The target was a bacterial plasmid maintenance system antidote protein of the XRE family.

Target sequence: MTDKLPPIHPGEILREDFMLPLGLSSNALARAIGVTPARINEIVREKRGITAETALRLARFFGTEVDLWRNLQ

Starting nanobody (VHH), numbered sequentially along the chain: QVQLVESGGGLVQPGGSLRLSCAASGSLSSKAMVGWYRQAPGEQRESVASMISPSVTNYADSVKGRFTISRDNAKNTVALQMNSLKPEDTAVYYCHALEVIRDVPVQYWGQGTQVTVSS

A model of the two together, with the target as the first chain:
Amino acid sequence: MTDKLPPIHPGEILREDFMLPLGLSSNALARAIGVTPARINEIVREKRGITAETALRLARFFGTEVDLWRNLQ
Amino acid sequence: QVQLVESGGGLVQPGGSLRLSCAASGSLSSKAMVGWYRQAPGEQRESVASMISPSVTNYADSVKGRFTISRDNAKNTVALQMNSLKPEDTAVYYCHALEVIRDVPVQYWGQGTQVTVSS
Repeated sequence: MTDKLPPIHPGEILREDFMLPLGLSSNALARAIGVTPARINEIVREKRGITAETALRLARFFGTEVDLWRNLQ
Repeated sequence: QVQLVESGGGLVQPGGSLRLSCAASGSLSSKAMVGWYRQAPGEQRESVASMISPSVTNYADSVKGRFTISRDNAKNTVALQMNSLKPEDTAVYYCHALEVIRDVPVQYWGQGTQVTVSS
């Protein structure tokens, strides 16, 4: 095997480390950061990555570094 | 209704240490995200440390390895241990909490405590 272990999908981090512990639904998060619930749902189902704009909004909402969301690729 | 009250700020020499404490009054959920922000004069308020859950913490790059956030749910307190302090750490430090009530994120802020790092 020539590669490192696969990187963790940012949707897994958002779902498991942030939303579930806080009891935060996709609808509530979408309203709070100004994106559609569909976008949040696709991210948490690992069907979509996180754009630079969404990463900035998540970082501001949760008080994290933007690179947390962008560098998981 | 939740109120956050910071304590432990003060004047300290470069290289020194301080421990900030935040007491939460009221019924803040044990699942709430808690954290510390700071604001220097003329600057925007910035996140310093946050505890999203007992196992998930985040630090600003400028404080990693020097600051440690911790939480005591039994005492309903949040602490920030600040070591190896530098003049650029001078700011008002604010306690912050976020909880979800009936599917609505609700945020709480303390009034702030001044930290001054100067020789």

All structures and effects were computed rather than measured, each effect coming from a comparison of predicted interfaces.

The first variant, Lys31→Trp + Val100→Phe + Pro105→Phe, was predicted to be strongly deleterious relative to the starting design. In the binder's CDR3, Val100 had rested against target Leu22, Gly23 and Leu24, and Pro105 against target Phe61, while Lys31 in CDR1 had only grazed the surface. With three large aromatic side chains added, the binder could not be placed reliably. Crowding was a plausible cause, and the starting design remained the parent, the sequence on which new mutations were made.

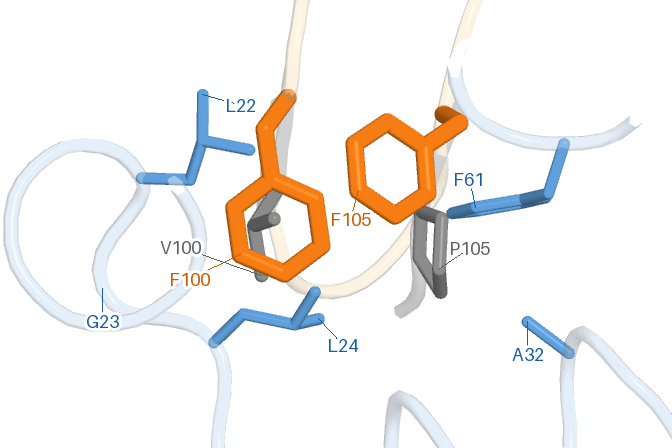
Pro105→Phe and Val100→Phe, with old side chains in gray, new ones in orange, and target residues including Leu22, Leu24 and Phe61 in blue. In every panel, a dashed line is a polar contact in that particular model; the description keeps to bonds found in a majority of the models.

Ser53→Asn + Val56→Ile + Leu98→Gly was predicted to be highly deleterious. The parent's Ser53 and Val56, both in CDR2, had touched target Pro21 and Asp17 respectively, and its Leu98 in CDR3 had leaned on target Phe61. No dependable binding arrangement emerged for the variant. Glycine removes a hydrophobic side chain and loosens the backbone, but its effect could not be separated from those of the CDR2 mutations.

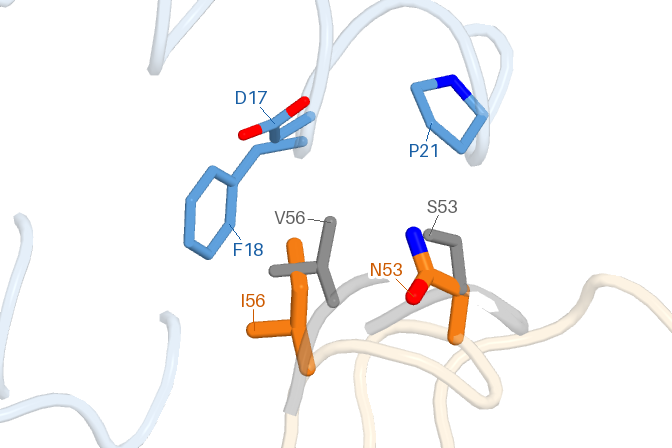
Val56→Ile and Ser53→Asn beside target Asp17, Phe18 and Pro21.

For Tyr59→Thr + Leu98→Ile + Asp103→Tyr + Pro105→Thr, the predicted effect was deleterious. The parent's Asp103, in CDR3, had hydrogen bonded to target Ser25 and formed a salt bridge with target Arg31. The variant docked differently, with Tyr103 near target Asp67, Leu68 and Asn71. Ile98 moved to target Pro21 and Leu22, Thr105 moved to target Asp17 and Phe18, and Thr59 had no lasting contact. Losing both the charge pair and the packing on target Phe61 may have unseated CDR3.

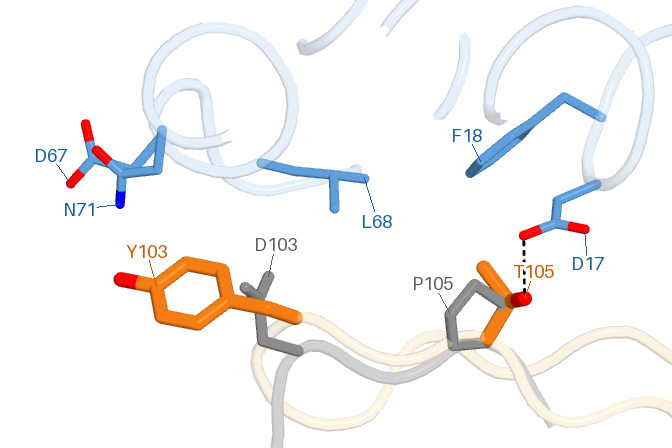
Asp103→Tyr and Pro105→Thr with target Asp17, Phe18, Asp67, Leu68 and Asn71, the old binder superimposed on the new pose.

Ile52→Tyr + Ser53→Glu + Leu98→Val had a strongly deleterious predicted effect. In the parent, these binder positions had met target Phe18, Pro21 and Phe61 respectively, all nonpolar partners. The mutations added bulk at the first, introduced a charge at the second and shortened the third. Any of these could have spoiled the fit, but the modelled complex was too uncertain to show new contacts.

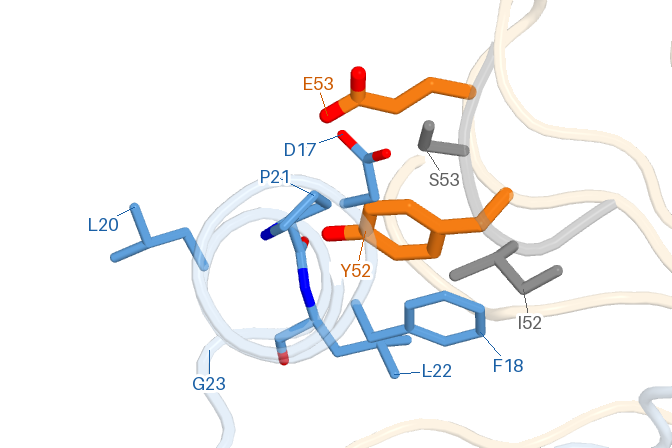
Ile52→Tyr and Ser53→Glu overlaid on the parent's pose, near target Asp17, Phe18, Pro21 and Leu22.

Met33→Leu + Glu99→Gln was predicted to be beneficial. Leu33 in CDR1 lay against target Phe62, as methionine had, and neither residue at binder position 99 made a persistent contact. The gains appeared in CDR2: Ser50 hydrogen bonded to the backbone of target Gly63, Ile52 reached target Leu22, and Val56 reached target Phe18. The shorter, branched leucine may have let this loop settle closer, although removing a charge could also have mattered. Both mutations were carried forward.

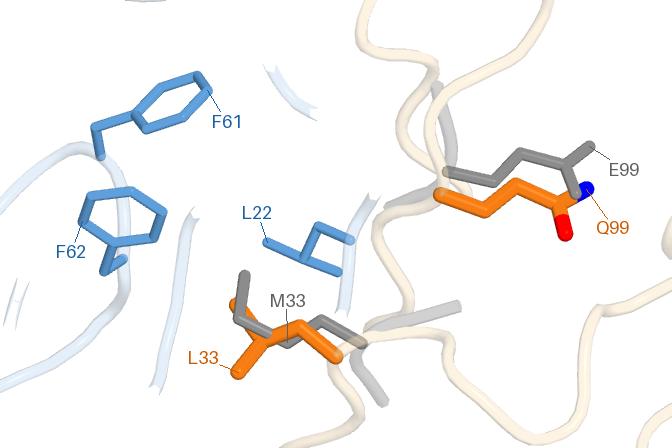
Met33→Leu and Glu99→Gln, shown with target Leu22, Phe61 and Phe62.

On this new parent, Ser50→Asn + Val104→Ile + Pro105→Ala + Gln107→Glu was predicted to be beneficial. Binder Asn50 hydrogen bonded to the backbones of target Phe62 and Gly63, whereas serine had reached only the latter. An amide extends farther than a hydroxyl and has separate donor and acceptor groups, which probably suited this stretch of main chain. Ala105 kept the contact with target Phe61, Ile104 brushed target Arg31, and Glu107 stayed off the interface. Nearby packing shifted, with Leu33 trading target Phe62 for Leu22. This variant became the parent.

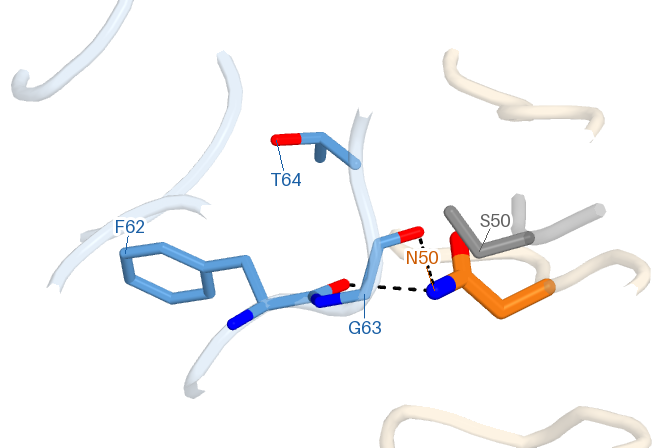
Ser50→Asn next to target Phe62, Gly63 and Thr64.

A severely deleterious effect was predicted for Val56→Ile + Asp103→Ser + Ile104→Leu + Ala105→Gly. The parent had engaged target Ser25 and Arg31 through Asp103, target Phe61 through Ala105, and target Asp17 through Val56. The variant had no trustworthy placement. Removing a carboxylate and introducing a flexible glycine might together have left CDR3 poorly anchored.

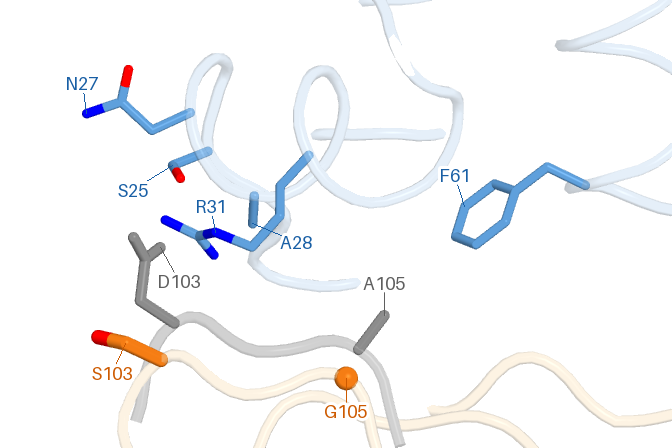
Asp103→Ser and Ala105→Gly superimposed on the parent's pose, with target Ser25, Arg31 and Phe61.

Ser53→Asn + Arg102→Asp + Ala105→Pro was predicted to be beneficial. The mutated sites explained little: Asn53 gave up serine's contact with target Pro21, position 102 had no stable partner before or after, and the restored Pro105 met target Phe61 as alanine had. Elsewhere, Leu33 returned from target Leu22 to Phe62, Val56 regained target Phe18, and Val100 regained target Leu22. Proline may have stiffened CDR3 in a useful shape. All three mutations passed into the parent.

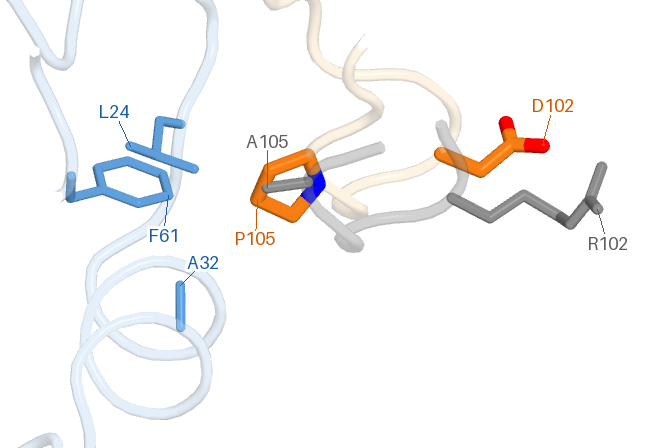
Ala105→Pro and Arg102→Asp, shown with target Leu24, Ala32 and Phe61.

The pair Leu33→Phe + Asn58→Glu was predicted to be strongly deleterious. Phe33 touched more of the target than leucine had, adding Phe18 and Leu22 to Phe62, while binder position 58 in CDR2 moved from target Thr64 to Leu68. However, Asn50 lost its hydrogen bond to target Phe62, Ile52 lost target Leu22, and framework Ser47 no longer packed against target Gly63. The larger ring may have won its contacts at its neighbours' expense.

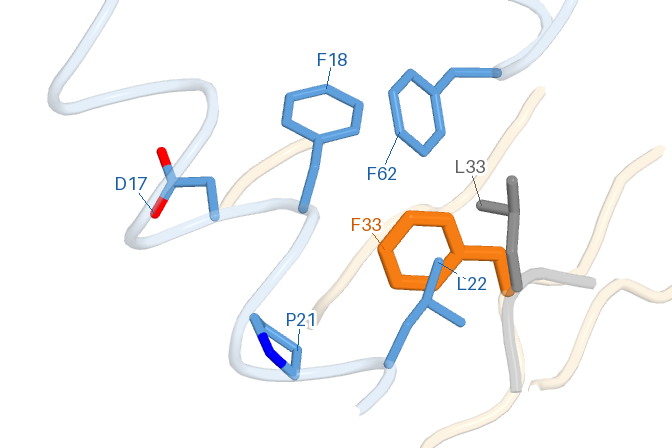
Leu33→Phe among target Phe18, Leu22 and Phe62.

Ile52→His + Val56→Ile + Val100→Ser came out as deleterious in the prediction. Ile52 had spanned target Phe18, Pro21 and Leu22, of which histidine kept only Pro21. Ile56 held target Asp17 but lost Phe18, and Ser100 merely skimmed target Leu22, Gly23 and Leu24, where valine had nestled. The salt bridge from Asp103 to target Arg31 also disappeared. The more polar side chains at 52 and 100 seemed poorly matched to this largely hydrophobic surface.

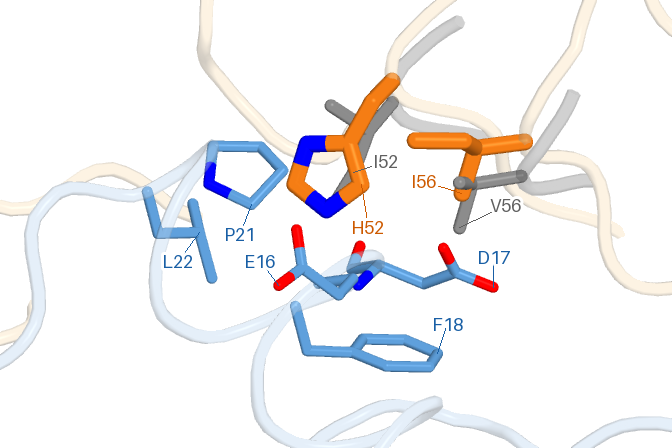
Ile52→His and Val56→Ile facing target Asp17, Phe18, Pro21 and Leu22.

The prediction for Ile52→Ala + Leu98→Phe + Asp103→Glu + Pro105→Ser was highly deleterious. Ala52 lost the hydrophobic contacts of isoleucine, and Ser105 only grazed target Phe61, where proline had rested. Glu103 still hydrogen bonded to target Ser25 but made no salt bridge with Arg31, suggesting that side-chain length mattered as well as charge. Phe98 kept target Phe61 and added Leu22, which did not offset the losses.

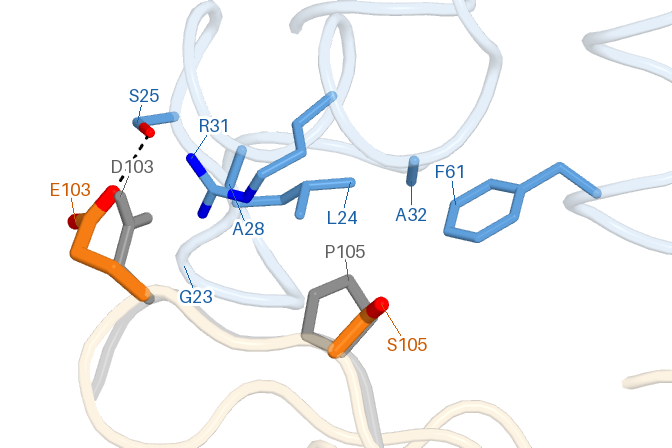
Asp103→Glu and Pro105→Ser near target Ser25, Arg31, Ala32 and Phe61.

Tyr59→Arg + Asp103→Tyr + Pro105→Val was predicted to be severely deleterious. Tyr103 bonded to target Arg31 through its own backbone, but lacked aspartate's salt bridge and its hydrogen bonds to target Ser25. Val100 also lost target Leu22. Because Arg59 remained at the fringe of target Glu65 and Val105 still lay on target Phe61, the missing carboxylate was the likeliest explanation, though it was not tested alone.

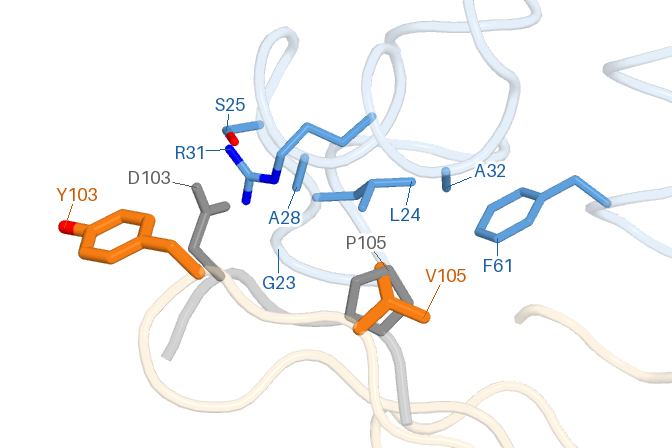
Asp103→Tyr and Pro105→Val with target Ser25, Arg31 and Phe61.

With Ala32→Ser + Leu33→Tyr + Tyr59→Phe, the predicted effect was strongly deleterious. Tyr33 preserved the packing against target Phe62 and added a hydrogen bond to its backbone, binder positions 32 and 59 stayed peripheral, and Asn53 gained contacts with target Asp17 and Pro21. The contacts therefore did not explain the result. Fitting a large, polar ring into leucine's place may have carried a cost that they did not reveal.

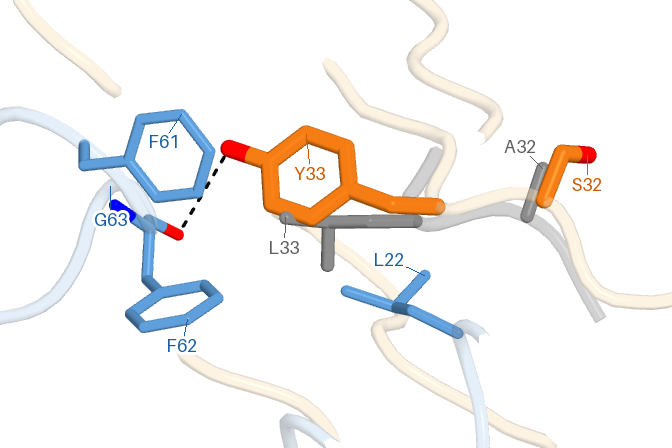
Leu33→Tyr and Ala32→Ser beside target Leu22, Phe61, Phe62 and Gly63.

Val56→Asp + Pro105→Ile was predicted to be highly deleterious. Valine had touched target Asp17 and Phe18, whereas Asp56 met only the former, bringing two negative charges together. Ile52 lost target Phe18 as well. Ile105 kept target Phe61 and reached Leu24, but lacked proline's backbone constraint. Charge repulsion, poorer coverage of target Phe18 and a looser CDR3 were all possible contributors.

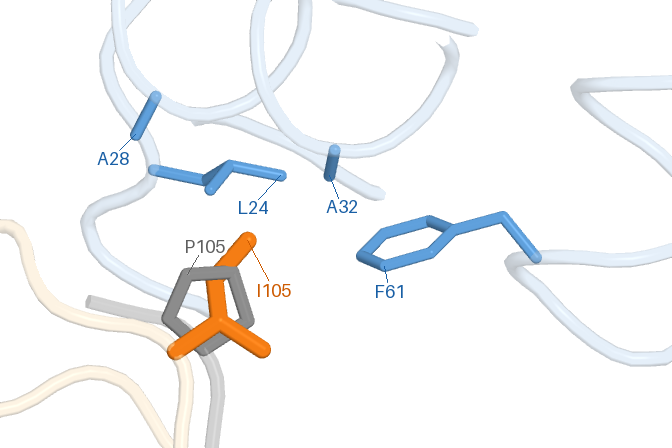
Pro105→Ile among target Leu24, Ala28, Ala32 and Phe61.

Leu33→Met + Asn50→Ser + Asn53→Ser + Val56→Leu had a severely deleterious predicted effect. Three of these mutations restored starting residues. Met33 and Leu56 retained the parent's partners, and Ser53 recovered target Pro21. However, Ser50 made neither of asparagine's hydrogen bonds to the backbone of target Phe62 and Gly63, and Ile52 slipped off target Leu22. Those losses offered the most direct explanation.

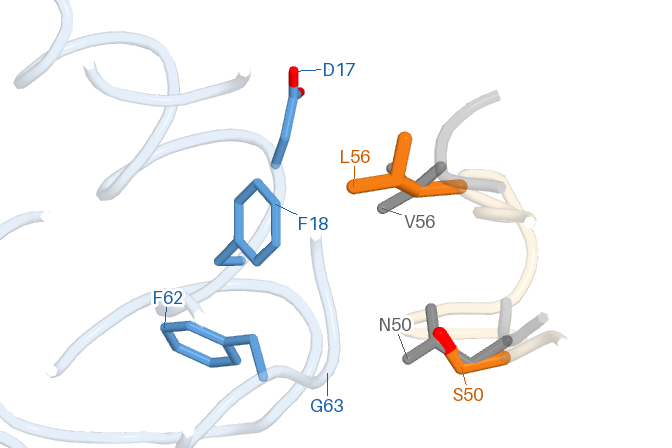
Val56→Leu and Asn50→Ser with target Asp17, Phe18, Phe62 and Gly63.

Ser30→Asp + Asn50→Ser + Ile101→Val + Ile104→Val was predicted to be deleterious. Binder positions 30, 101 and 104 had no consistent target contact before or after. Ser50 kept the hydrogen bond to the backbone of target Gly63 but lost the one to Phe62. This again pointed to the value of asparagine's reach, although indirect effects of the other mutations could not be excluded.

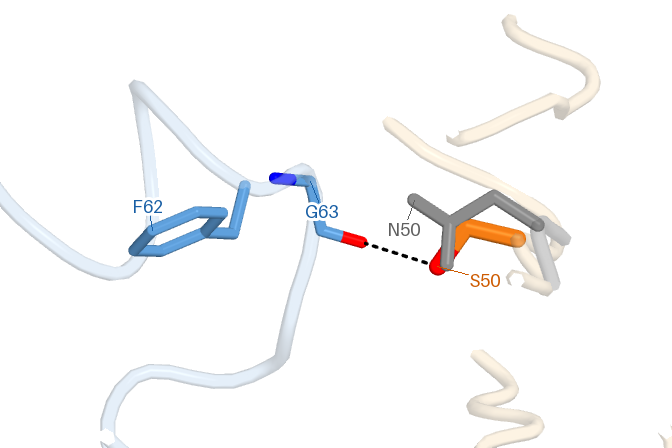
Asn50→Ser alongside target Phe62 and Gly63.

A strongly deleterious effect was predicted for Leu33→Lys + Asn58→Asp + Leu98→Thr. Asp58 stayed on target Thr64 and added a hydrogen bond to the backbone of Glu65. Lys33 still met target Phe62, but brought a charge into hydrophobic surroundings, and Thr98 lost target Phe61. Asn50 also lost its bond to target Phe62, and Ile52 its contact with target Leu22. The new polar contact apparently could not pay for disturbing the nonpolar centre.

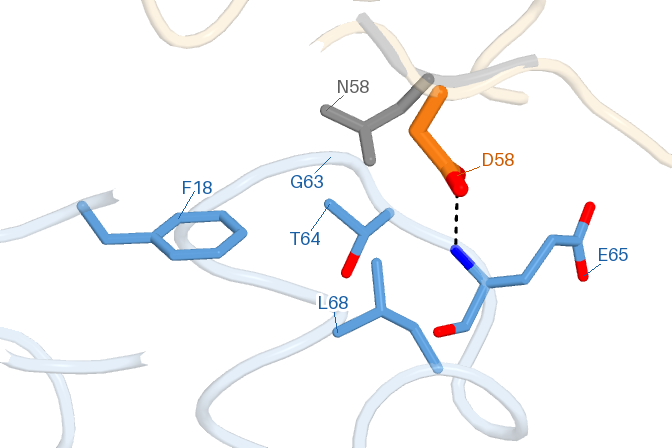
Asn58→Asp near target Thr64, Glu65 and Leu68.

The best design overall was the parent established by Ser53→Asn + Arg102→Asp + Ala105→Pro. It was predicted to be far better than the start, with a confidently modelled interface. Its net mutations were Met33→Leu + Ser50→Asn + Ser53→Asn + Glu99→Gln + Arg102→Asp + Val104→Ile + Gln107→Glu, position 105 having returned to proline.

Final sequence: QVQLVESGGGLVQPGGSLRLSCAASGSLSSKALVGWYRQAPGEQRESVANMINPSVTNYADSVKGRFTISRDNAKNTVALQMNSLKPEDTAVYYCHALQVIDDIPVEYWGQGTQVTVSS

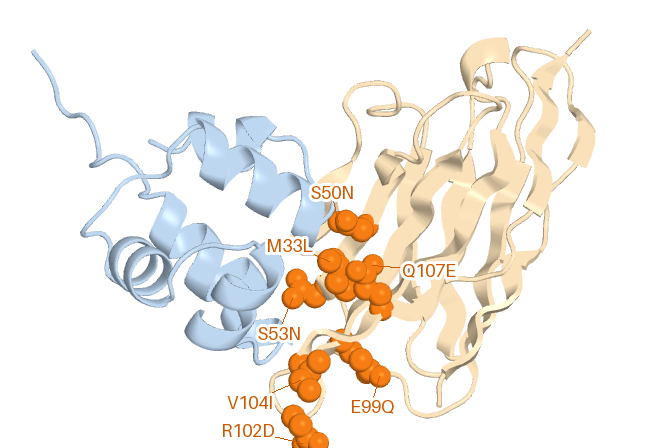
The whole final complex, with the target in pale blue, the binder in pale orange and side chains that differ from the start as orange spheres.

Against this target, the predictions favored moderately sized aliphatic side chains at the centre of the interface. Binder Leu33 covered target Phe62, Ile52 covered target Phe18, Pro21 and Leu22, and Val56 covered target Asp17 and Phe18. In CDR3, Val100 lay along target Leu22 to Leu24, while Leu98 and Pro105 shared target Phe61, with alanine also tolerated at 105.

Around this centre they favored short polar side chains: binder Asn50 for the backbone of target Phe62 and Gly63, and Asp103 for target Ser25 and Arg31. Binder Ser47, Asn58 and Asp61 completed the interface along the target loop from Gly63 to Glu65.

The predictions disfavored variants with aromatic or charged residues at binder position 33, serine in place of Asn50, an acid at 56, or any tested replacement of Ile52, Leu98, Val100 or Asp103. Because mutations always came in groups, these preferences remained inferences. The recurring pattern was that extra contacts did not help when they came at the cost of the existing packing and hydrogen bonds.